A nanobody against phosphoribosyl-AMP cyclohydrolase

Our story began with a glutamate on a helix near the N-terminus of the target, phosphoribosyl-AMP cyclohydrolase, an enzyme of histidine biosynthesis. That acidic side chain sat among alanines and serines, and a nanobody lay against it. All the structures and binding effects that follow were computed, and none was measured.

The target sequence: MGEISLAAIAEYWSSLKPNENGLVPVITTDHSTKQVLMMAWMNEESFTKTLQTKNVTYYSRSRNKLWVKGEESGNTQRLKELRIDCDADTILIAVEQKGEACHTGNKTCFDGVLVWSEK

The starting nanobody: EVQLVESGGGLVQAGESLRLSCAASGSTSSIRLYGWYRQPPGKQREGVAAITDSGNKYYAESVKGRFAISKANAKNTVYLQMNSLRPEDTAVYYCKVVEPMVQYWGQGTQVTVSS

The two are predicted to dock like this:
Amino acid sequence: MGEISLAAIAEYWSSLKPNENGLVPVITTDHSTKQVLMMAWMNEESFTKTLQTKNVTYYSRSRNKLWVKGEESGNTQRLKELRIDCDADTILIAVEQKGEACHTGNKTCFDGVLVWSEK
Amino acid sequence: EVQLVESGGGLVQAGESLRLSCAASGSTSSIRLYGWYRQPPGKQREGVAAITDSGNKYYAESVKGRFAISKANAKNTVYLQMNSLRPEDTAVYYCKVVEPMVQYWGQGTQVTVSS
Repeated sequence: MGEISLAAIAEYWSSLKPNENGLVPVITTDHSTKQVLMMAWMNEESFTKTLQTKNVTYYSRSRNKLWVKGEESGNTQRLKELRIDCDADTILIAVEQKGEACHTGNKTCFDGVLVWSEK
Repeated sequence: EVQLVESGGGLVQAGESLRLSCAASGSTSSIRLYGWYRQPPGKQREGVAAITDSGNKYYAESVKGRFAISKANAKNTVYLQMNSLRPEDTAVYYCKVVEPMVQYWGQGTQVTVSS
């Protein structure tokens, strides 16, 4: 069964530890490659919308509103799995990513600057 | 740590009403959600209704329009008003509270609805 009830969603959100602004960080990975694509934030509304629709929805801190990932660009993220970390303060999602995850046009938001790596 | 005291169960006829209560005590300032669950005979426990600390309410589809959840903030008490009861509502009803990382369950109260 892929459907999760609103009551269950509210219960899972109530078990989380949002920050003082009501937000929980989200690490987003590619379901097939396991590559980390981006990090963003969810509030209760975006968490609920993501679980109900499977269309990953974040909370934009800079615009103070929800954003459905890829709604305008077509670079959407379909939720395949959602996990809560052991401290209940971080969400990990695995997604089916259409196109590029980053607004810069890169596959991931971490493709741009390499600060250091071991040889 | 939270302690829960449930009350209000019993035997009623189909079509009648019952009101369940669950009083929470102890360290209640972190409660984020109160919930009611039920376990019908021979079935798995299922969610019935929930209310968050902000007042948002949720219901299972099978009870919408018949059951109403509410809370009395001053008493840390959650209620489940059960109207138009049906034999299939027969179950042990459990109160649950949810805090970050922790949840607490009541001992359950029997509701039996005869035809």

We numbered each chain sequentially, with no antibody numbering scheme. The glutamate was the target's E11, which took a salt bridge from the binder's K96 and a hydrogen bond from its framework residue Y37. The site ran along the helix from L6 to S15 and into the loop at L16 and K17. At each step, a script made substitutions in the baseline, meaning the best design up to that point.

Step 1. We started with Y58M in the binder's CDR2, where the tyrosine had rested against the target's L6, A7 and A10. The mutant was predicted to bind less avidly than the baseline and was set aside. It could not be placed reliably on the target, so its contacts were unknown. Methionine is hydrophobic but flexible, and it may have covered that nonpolar patch less well than a flat, rigid ring.

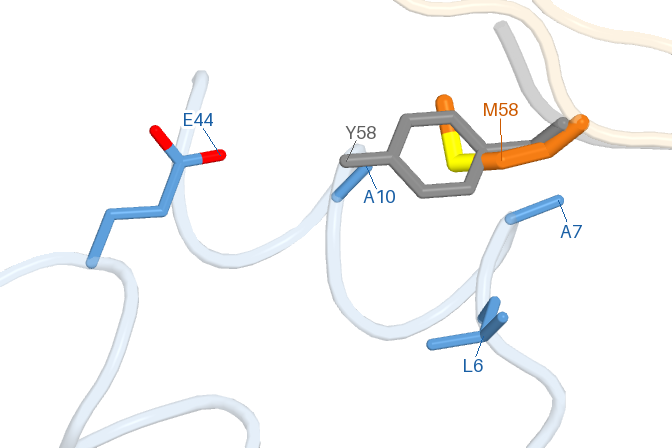
Y58M near the target's L6, A7, A10 and E44, with the old side chain in gray, the new one in orange and target residues in blue. Each close-up shows one of several predicted models, with close polar atoms joined by dashes; the text goes by what most predictions agree on, which may be fewer bonds.

Step 2. Next came L33I in CDR1, where the leucine had lain across the target's A10, E11 and S14. The variant's affinity was estimated to be far lower than the baseline's, and we kept the leucine. No dependable arrangement of the complex emerged. Isoleucine has the same atoms as leucine but branches closer to the backbone, which suggested that shape mattered here as well as hydrophobicity.

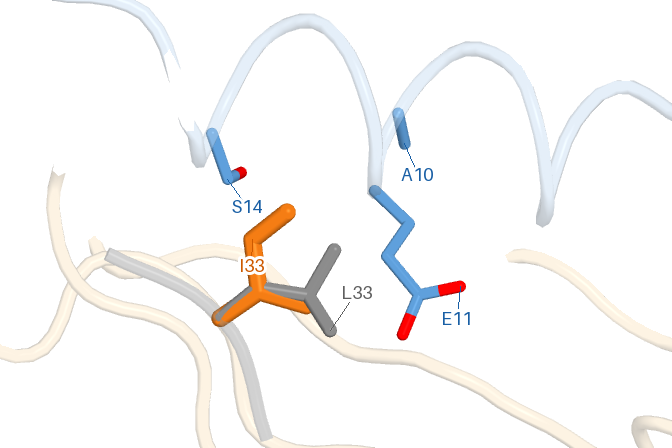
L33I laid onto the earlier design's pose, beside the target's A10, E11 and S14.

Step 3. V98S changed a CDR3 valine that had nestled against the target's E11, S14 and S15. For this binder, the substitution was predicted to hinder binding severely, so the valine stayed. The variant's position on the target was uncertain. Serine might seem a natural partner for such polar neighbours, but it is smaller than valine and probably gave up a close nonpolar fit against the helix.

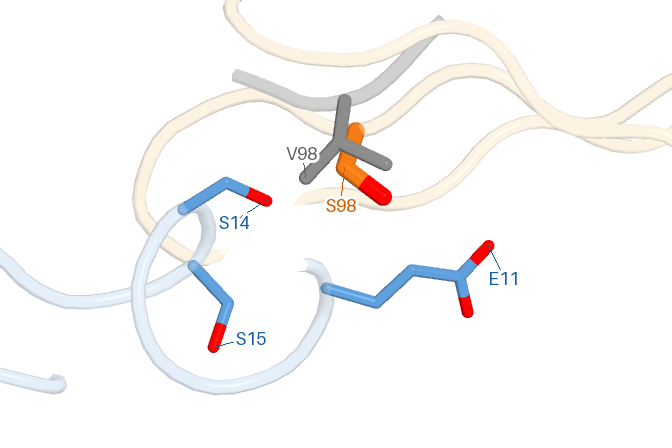
V98S with the target's E11, S14 and S15.

Step 4. Y58R returned to the binder's tyrosine over the target's L6, A7 and A10. Predicted binding was greatly diminished, and the baseline stood. We had no trustworthy structure from which to read new contacts. A leucine and two alanines offer a positive charge no partner, which could explain why arginine fared even worse than methionine had.

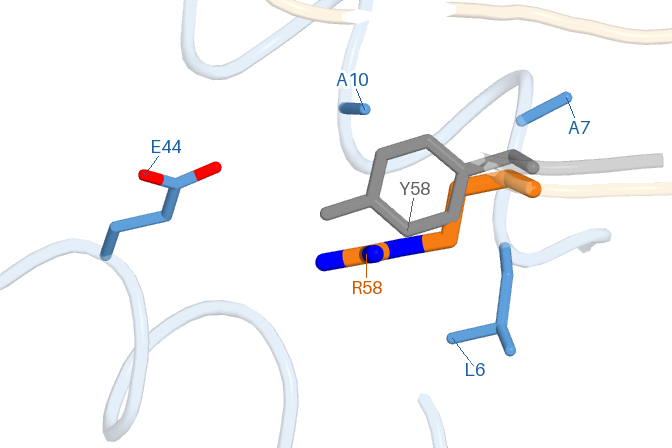
Y58R with the target's L6, A7, A10 and E44.

Step 5. R32I/P100K altered CDR1 and CDR3 together. The arginine had touched the target's S14 and hydrogen-bonded to the backbone of L16, while the proline had leaned on the target's K17. The pair was predicted to leave the binder much less able to bind, and it was dropped. The complex was poorly defined. Isoleucine cannot make a side-chain hydrogen bond, and the new lysine may have loosened the loop or repelled K17, but we could not apportion the blame.

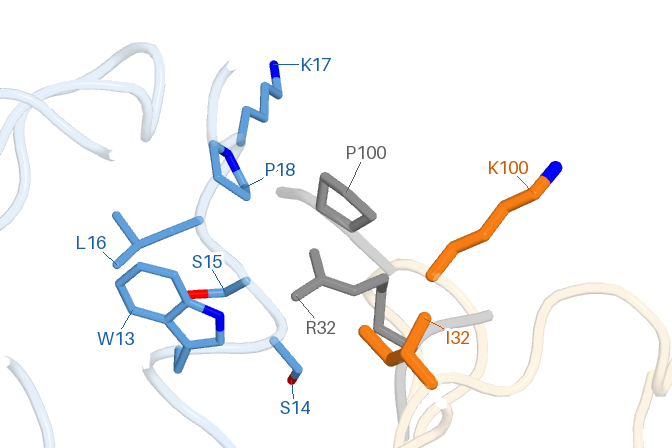
R32I/P100K with the target's stretch from W13 to P18.

Step 6. E99H replaced a CDR3 glutamate that had only grazed the target's S14 and S15. With it applied, binding was expected to go down, so we retained the glutamate. The variant settled into no convincing orientation, and such light original contacts did little to explain the loss. Perhaps the ring disturbed the loop that held the binder's V98 and P100.

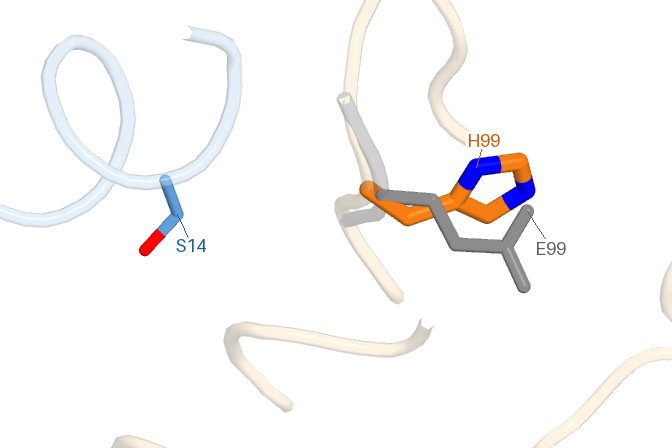
E99H beside the target's S14.

Step 7. Y34W enlarged an aromatic residue in CDR1 that had made no lasting contact with the target. The mutant was predicted to bind about as avidly as the baseline and was not adopted. The tryptophan also stayed clear of the target. Although it was next in sequence to the binder's L33, its extra bulk apparently had nothing to act on at the interface.

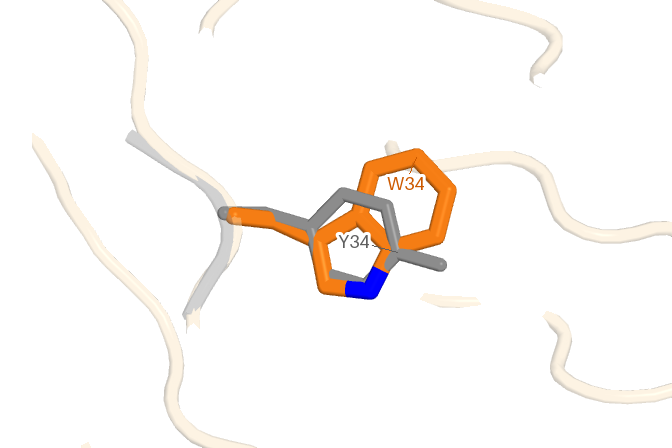
Y34W, with no target residue close enough to be drawn.

Step 8. L33E put an acid in place of the binder's leucine over the target's A10, E11 and S14. Affinity was estimated to be far below that of the baseline, which remained as it was. No reliable binding geometry was found. In the original arrangement, the new carboxylate would have been near the target's E11, so charge repulsion and the loss of nonpolar surface were both plausible causes.

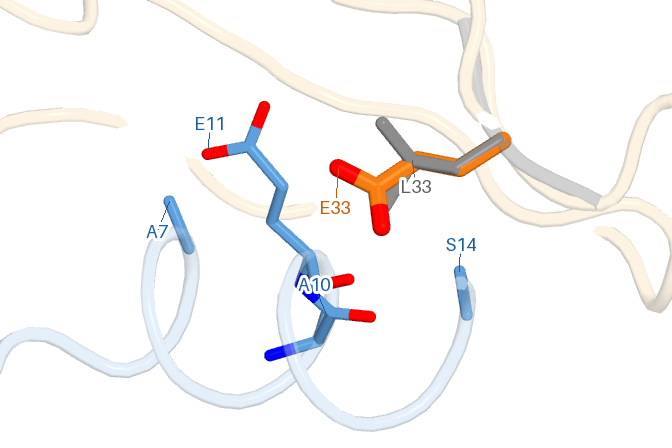
L33E laid onto the earlier design's pose, beside the target's A7, A10, E11 and S14.

Step 9. R32K/Y58S changed both the binder's arginine, which had reached the target's S14 and L16, and its tyrosine over L6, A7 and A10. Together they were predicted to hinder binding badly, and neither was kept. The new contacts could not be established. Lysine preserved the charge but lacked arginine's broad guanidinium group, while serine was probably too small to cover the nonpolar patch. Either could have been responsible.

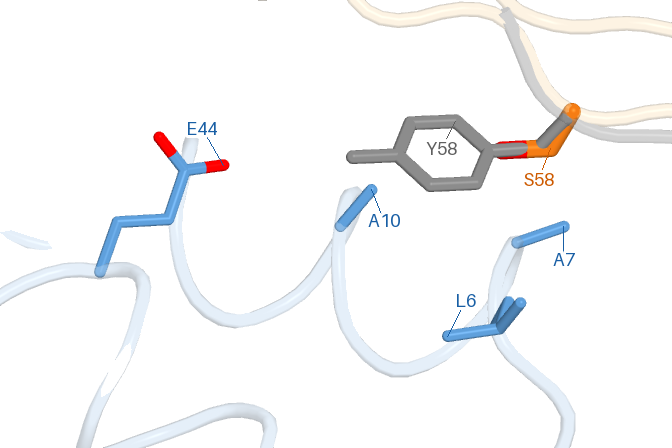
Y58S with the target's L6, A7, A10 and E44.

Step 10. L33F introduced an aromatic ring where the binder's leucine had met the target's A10, E11 and S14. Predicted binding was enhanced, and this variant became the baseline. The phenylalanine touched the same residues, so the gain probably came from covering them more fully. Short side chains such as alanine and serine leave room for a broad face to approach a helix. Unlike isoleucine, phenylalanine had no branch next to the backbone, and unlike glutamate it had no charge.

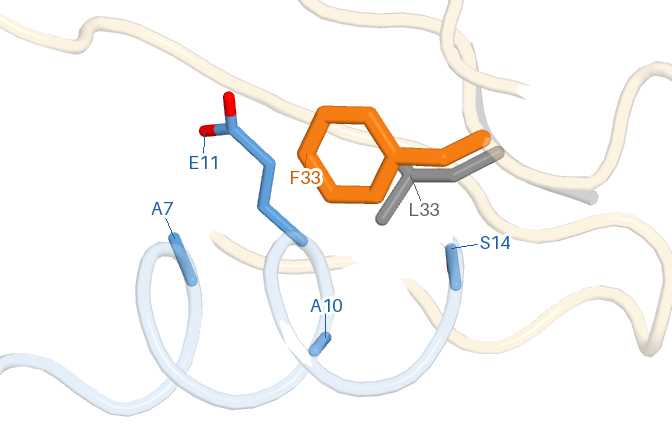
L33F with the target's A7, A10, E11 and S14.

Step 11. R32T shortened the CDR1 arginine, which in this baseline still lay against the target's S14 but no longer showed the hydrogen bond to L16. The variant was predicted to leave the binder far less able to bind, and the arginine stayed. Its placement on the target was unresolved. Here the position had been changed alone, so the loss could be assigned to it. Threonine may have lacked arginine's reach or its broad, charged tip.

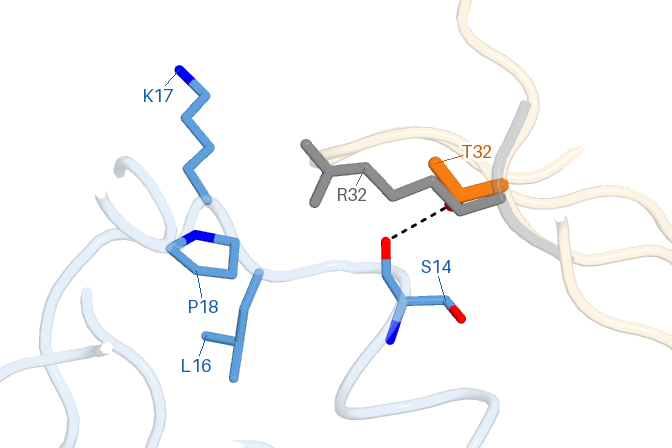
R32T with the target's S14, L16, K17 and P18.

Step 12. F33H/E99D exchanged the binder's phenylalanine over the target's A10, E11 and S14, and shortened the glutamate that brushed S14 and S15. With both applied, binding was expected to fall sharply, and we carried neither forward. There was no credible structure to inspect. Histidine's smaller, polar ring may have been a poor stand-in for phenylalanine, although the aspartate could have contributed too.

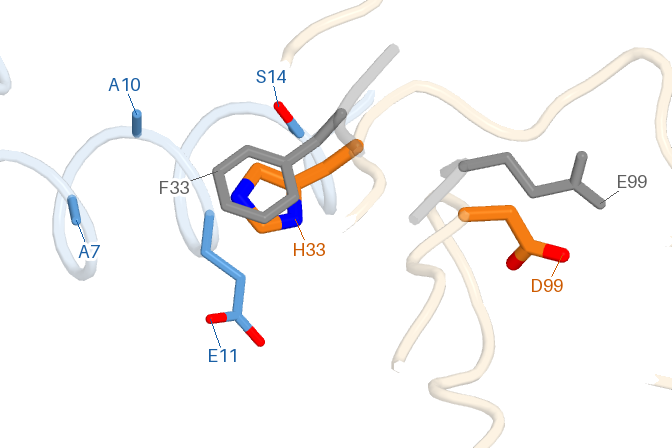
F33H/E99D with the target's A7, A10, E11 and S14.

Step 13. V98N placed an amide where the binder's valine had fitted against the target's E11, S14 and S15. The mutant was predicted to bind far less avidly than the baseline and was discarded. Its contacts remained undetermined. Asparagine is closer to valine in size than serine is, so the two results together suggested a need for valine's nonpolar, branched shape.

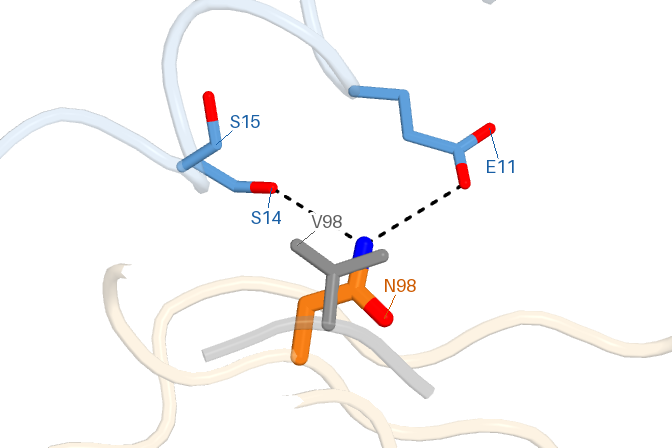
V98N with the target's E11, S14 and S15.

Step 14. M101G removed the side chain from a CDR3 residue that had touched the target's K17 and D87 and made a backbone-to-backbone hydrogen bond with S15. The variant's affinity was estimated to be higher than the baseline's, and it became the new baseline. Glycine kept the hydrogen bond and gave up the other contacts. The backbone thus seemed to be the useful part. Glycine may have let the loop settle more comfortably, or relieved crowding near those charged residues.

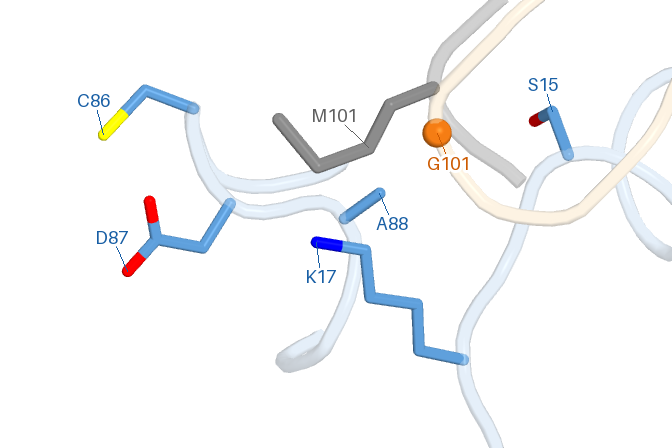
M101G with the target's S15, K17, C86, D87 and A88.

Step 15. F33L/Q103F restored leucine in place of the binder's phenylalanine over the target's A10, E11 and S14, and replaced a CDR3 glutamine that had just reached E11. The combination was predicted to hinder binding, so the baseline held. Leucine touched the same residues as before, F103 made no persistent contact, and the binder's K96 lost its contact with E11. Undoing step 10 might have accounted for the decline, but F103 could also have unsettled the polar network around E11.

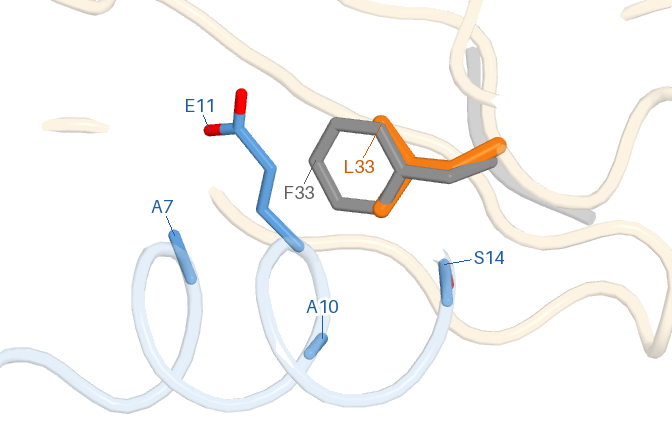
F33L with the target's A7, A10, E11 and S14.

Step 16. D53S removed a negative charge from CDR2, at a position with no sustained contact with the target. Predicted binding was essentially preserved, and the baseline was unchanged. The serine made no regular contact either, which was consistent with a position outside the interface.

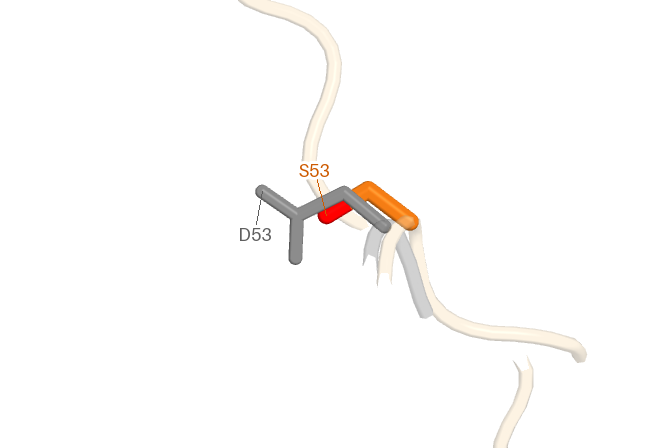
D53S, with no target residue close enough to be drawn.

Step 17. D53S/E99M combined that same change, away from the target, with replacement of the binder's glutamate that skimmed the target's S14 and S15. The pair was predicted to leave the binder better able to bind, and both were carried forward. S53 remained out of contact, and M99 touched the two serines only lightly. Since D53S alone had been neutral, E99M was the likelier source of the gain, though the contacts did not explain it. Losing the charge was evidently not enough, given E99H, so perhaps a flexible, nonpolar side chain suited the loop.

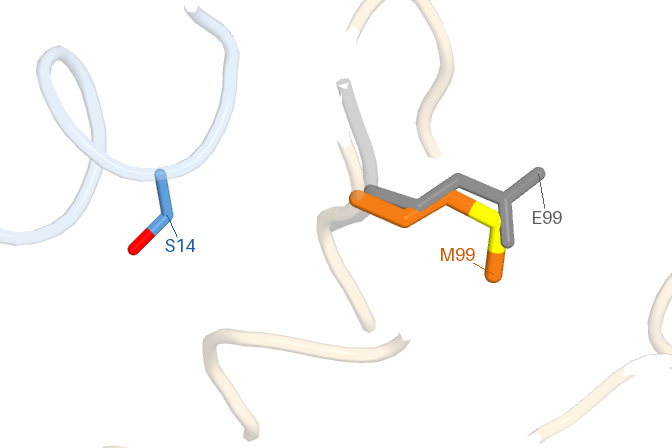
E99M beside the target's S14.

The best design overall carried L33F/D53S/E99M/M101G. It was predicted to bind far better than the starting nanobody, although confidence in its modelled interface was only moderate.

Its sequence: EVQLVESGGGLVQAGESLRLSCAASGSTSSIRFYGWYRQPPGKQREGVAAITSSGNKYYAESVKGRFAISKANAKNTVYLQMNSLRPEDTAVYYCKVVMPGVQYWGQGTQVTVSS

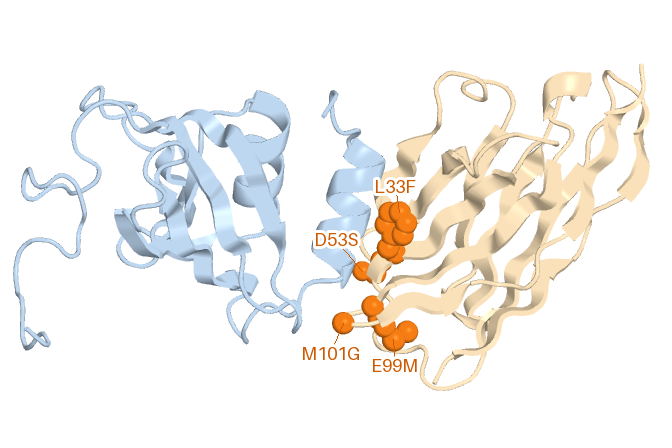
The whole final complex, with the target in pale blue, the binder in pale orange and the side chains that differ from the start as orange spheres.

So what did this target want from a binder? The predictions favored close, largely nonpolar cover of its helix, around polar partners for E11. On the binder, that meant phenylalanine at 33 over the target's A10, E11 and S14, valine at 98 against E11, S14 and S15, and tyrosine at 58 over L6, A7 and A10. The binder's K96 and Y37 supplied the salt bridge and hydrogen bond to E11, though neither was ever varied.

Toward the end of the helix, the predictions favored the binder's long R32 beside the target's S14, and glycine at 101, whose backbone bonded to S15. The binder's P100 stayed against the target's K17 but was never tested alone. Methionine appeared to suit position 99, while positions 34 and 53 were indifferent to the substitutions tried. What the predictions advised against was isoleucine or an acid at 33, small polar residues at 98, methionine or arginine at 58, threonine at 32 and histidine at 99.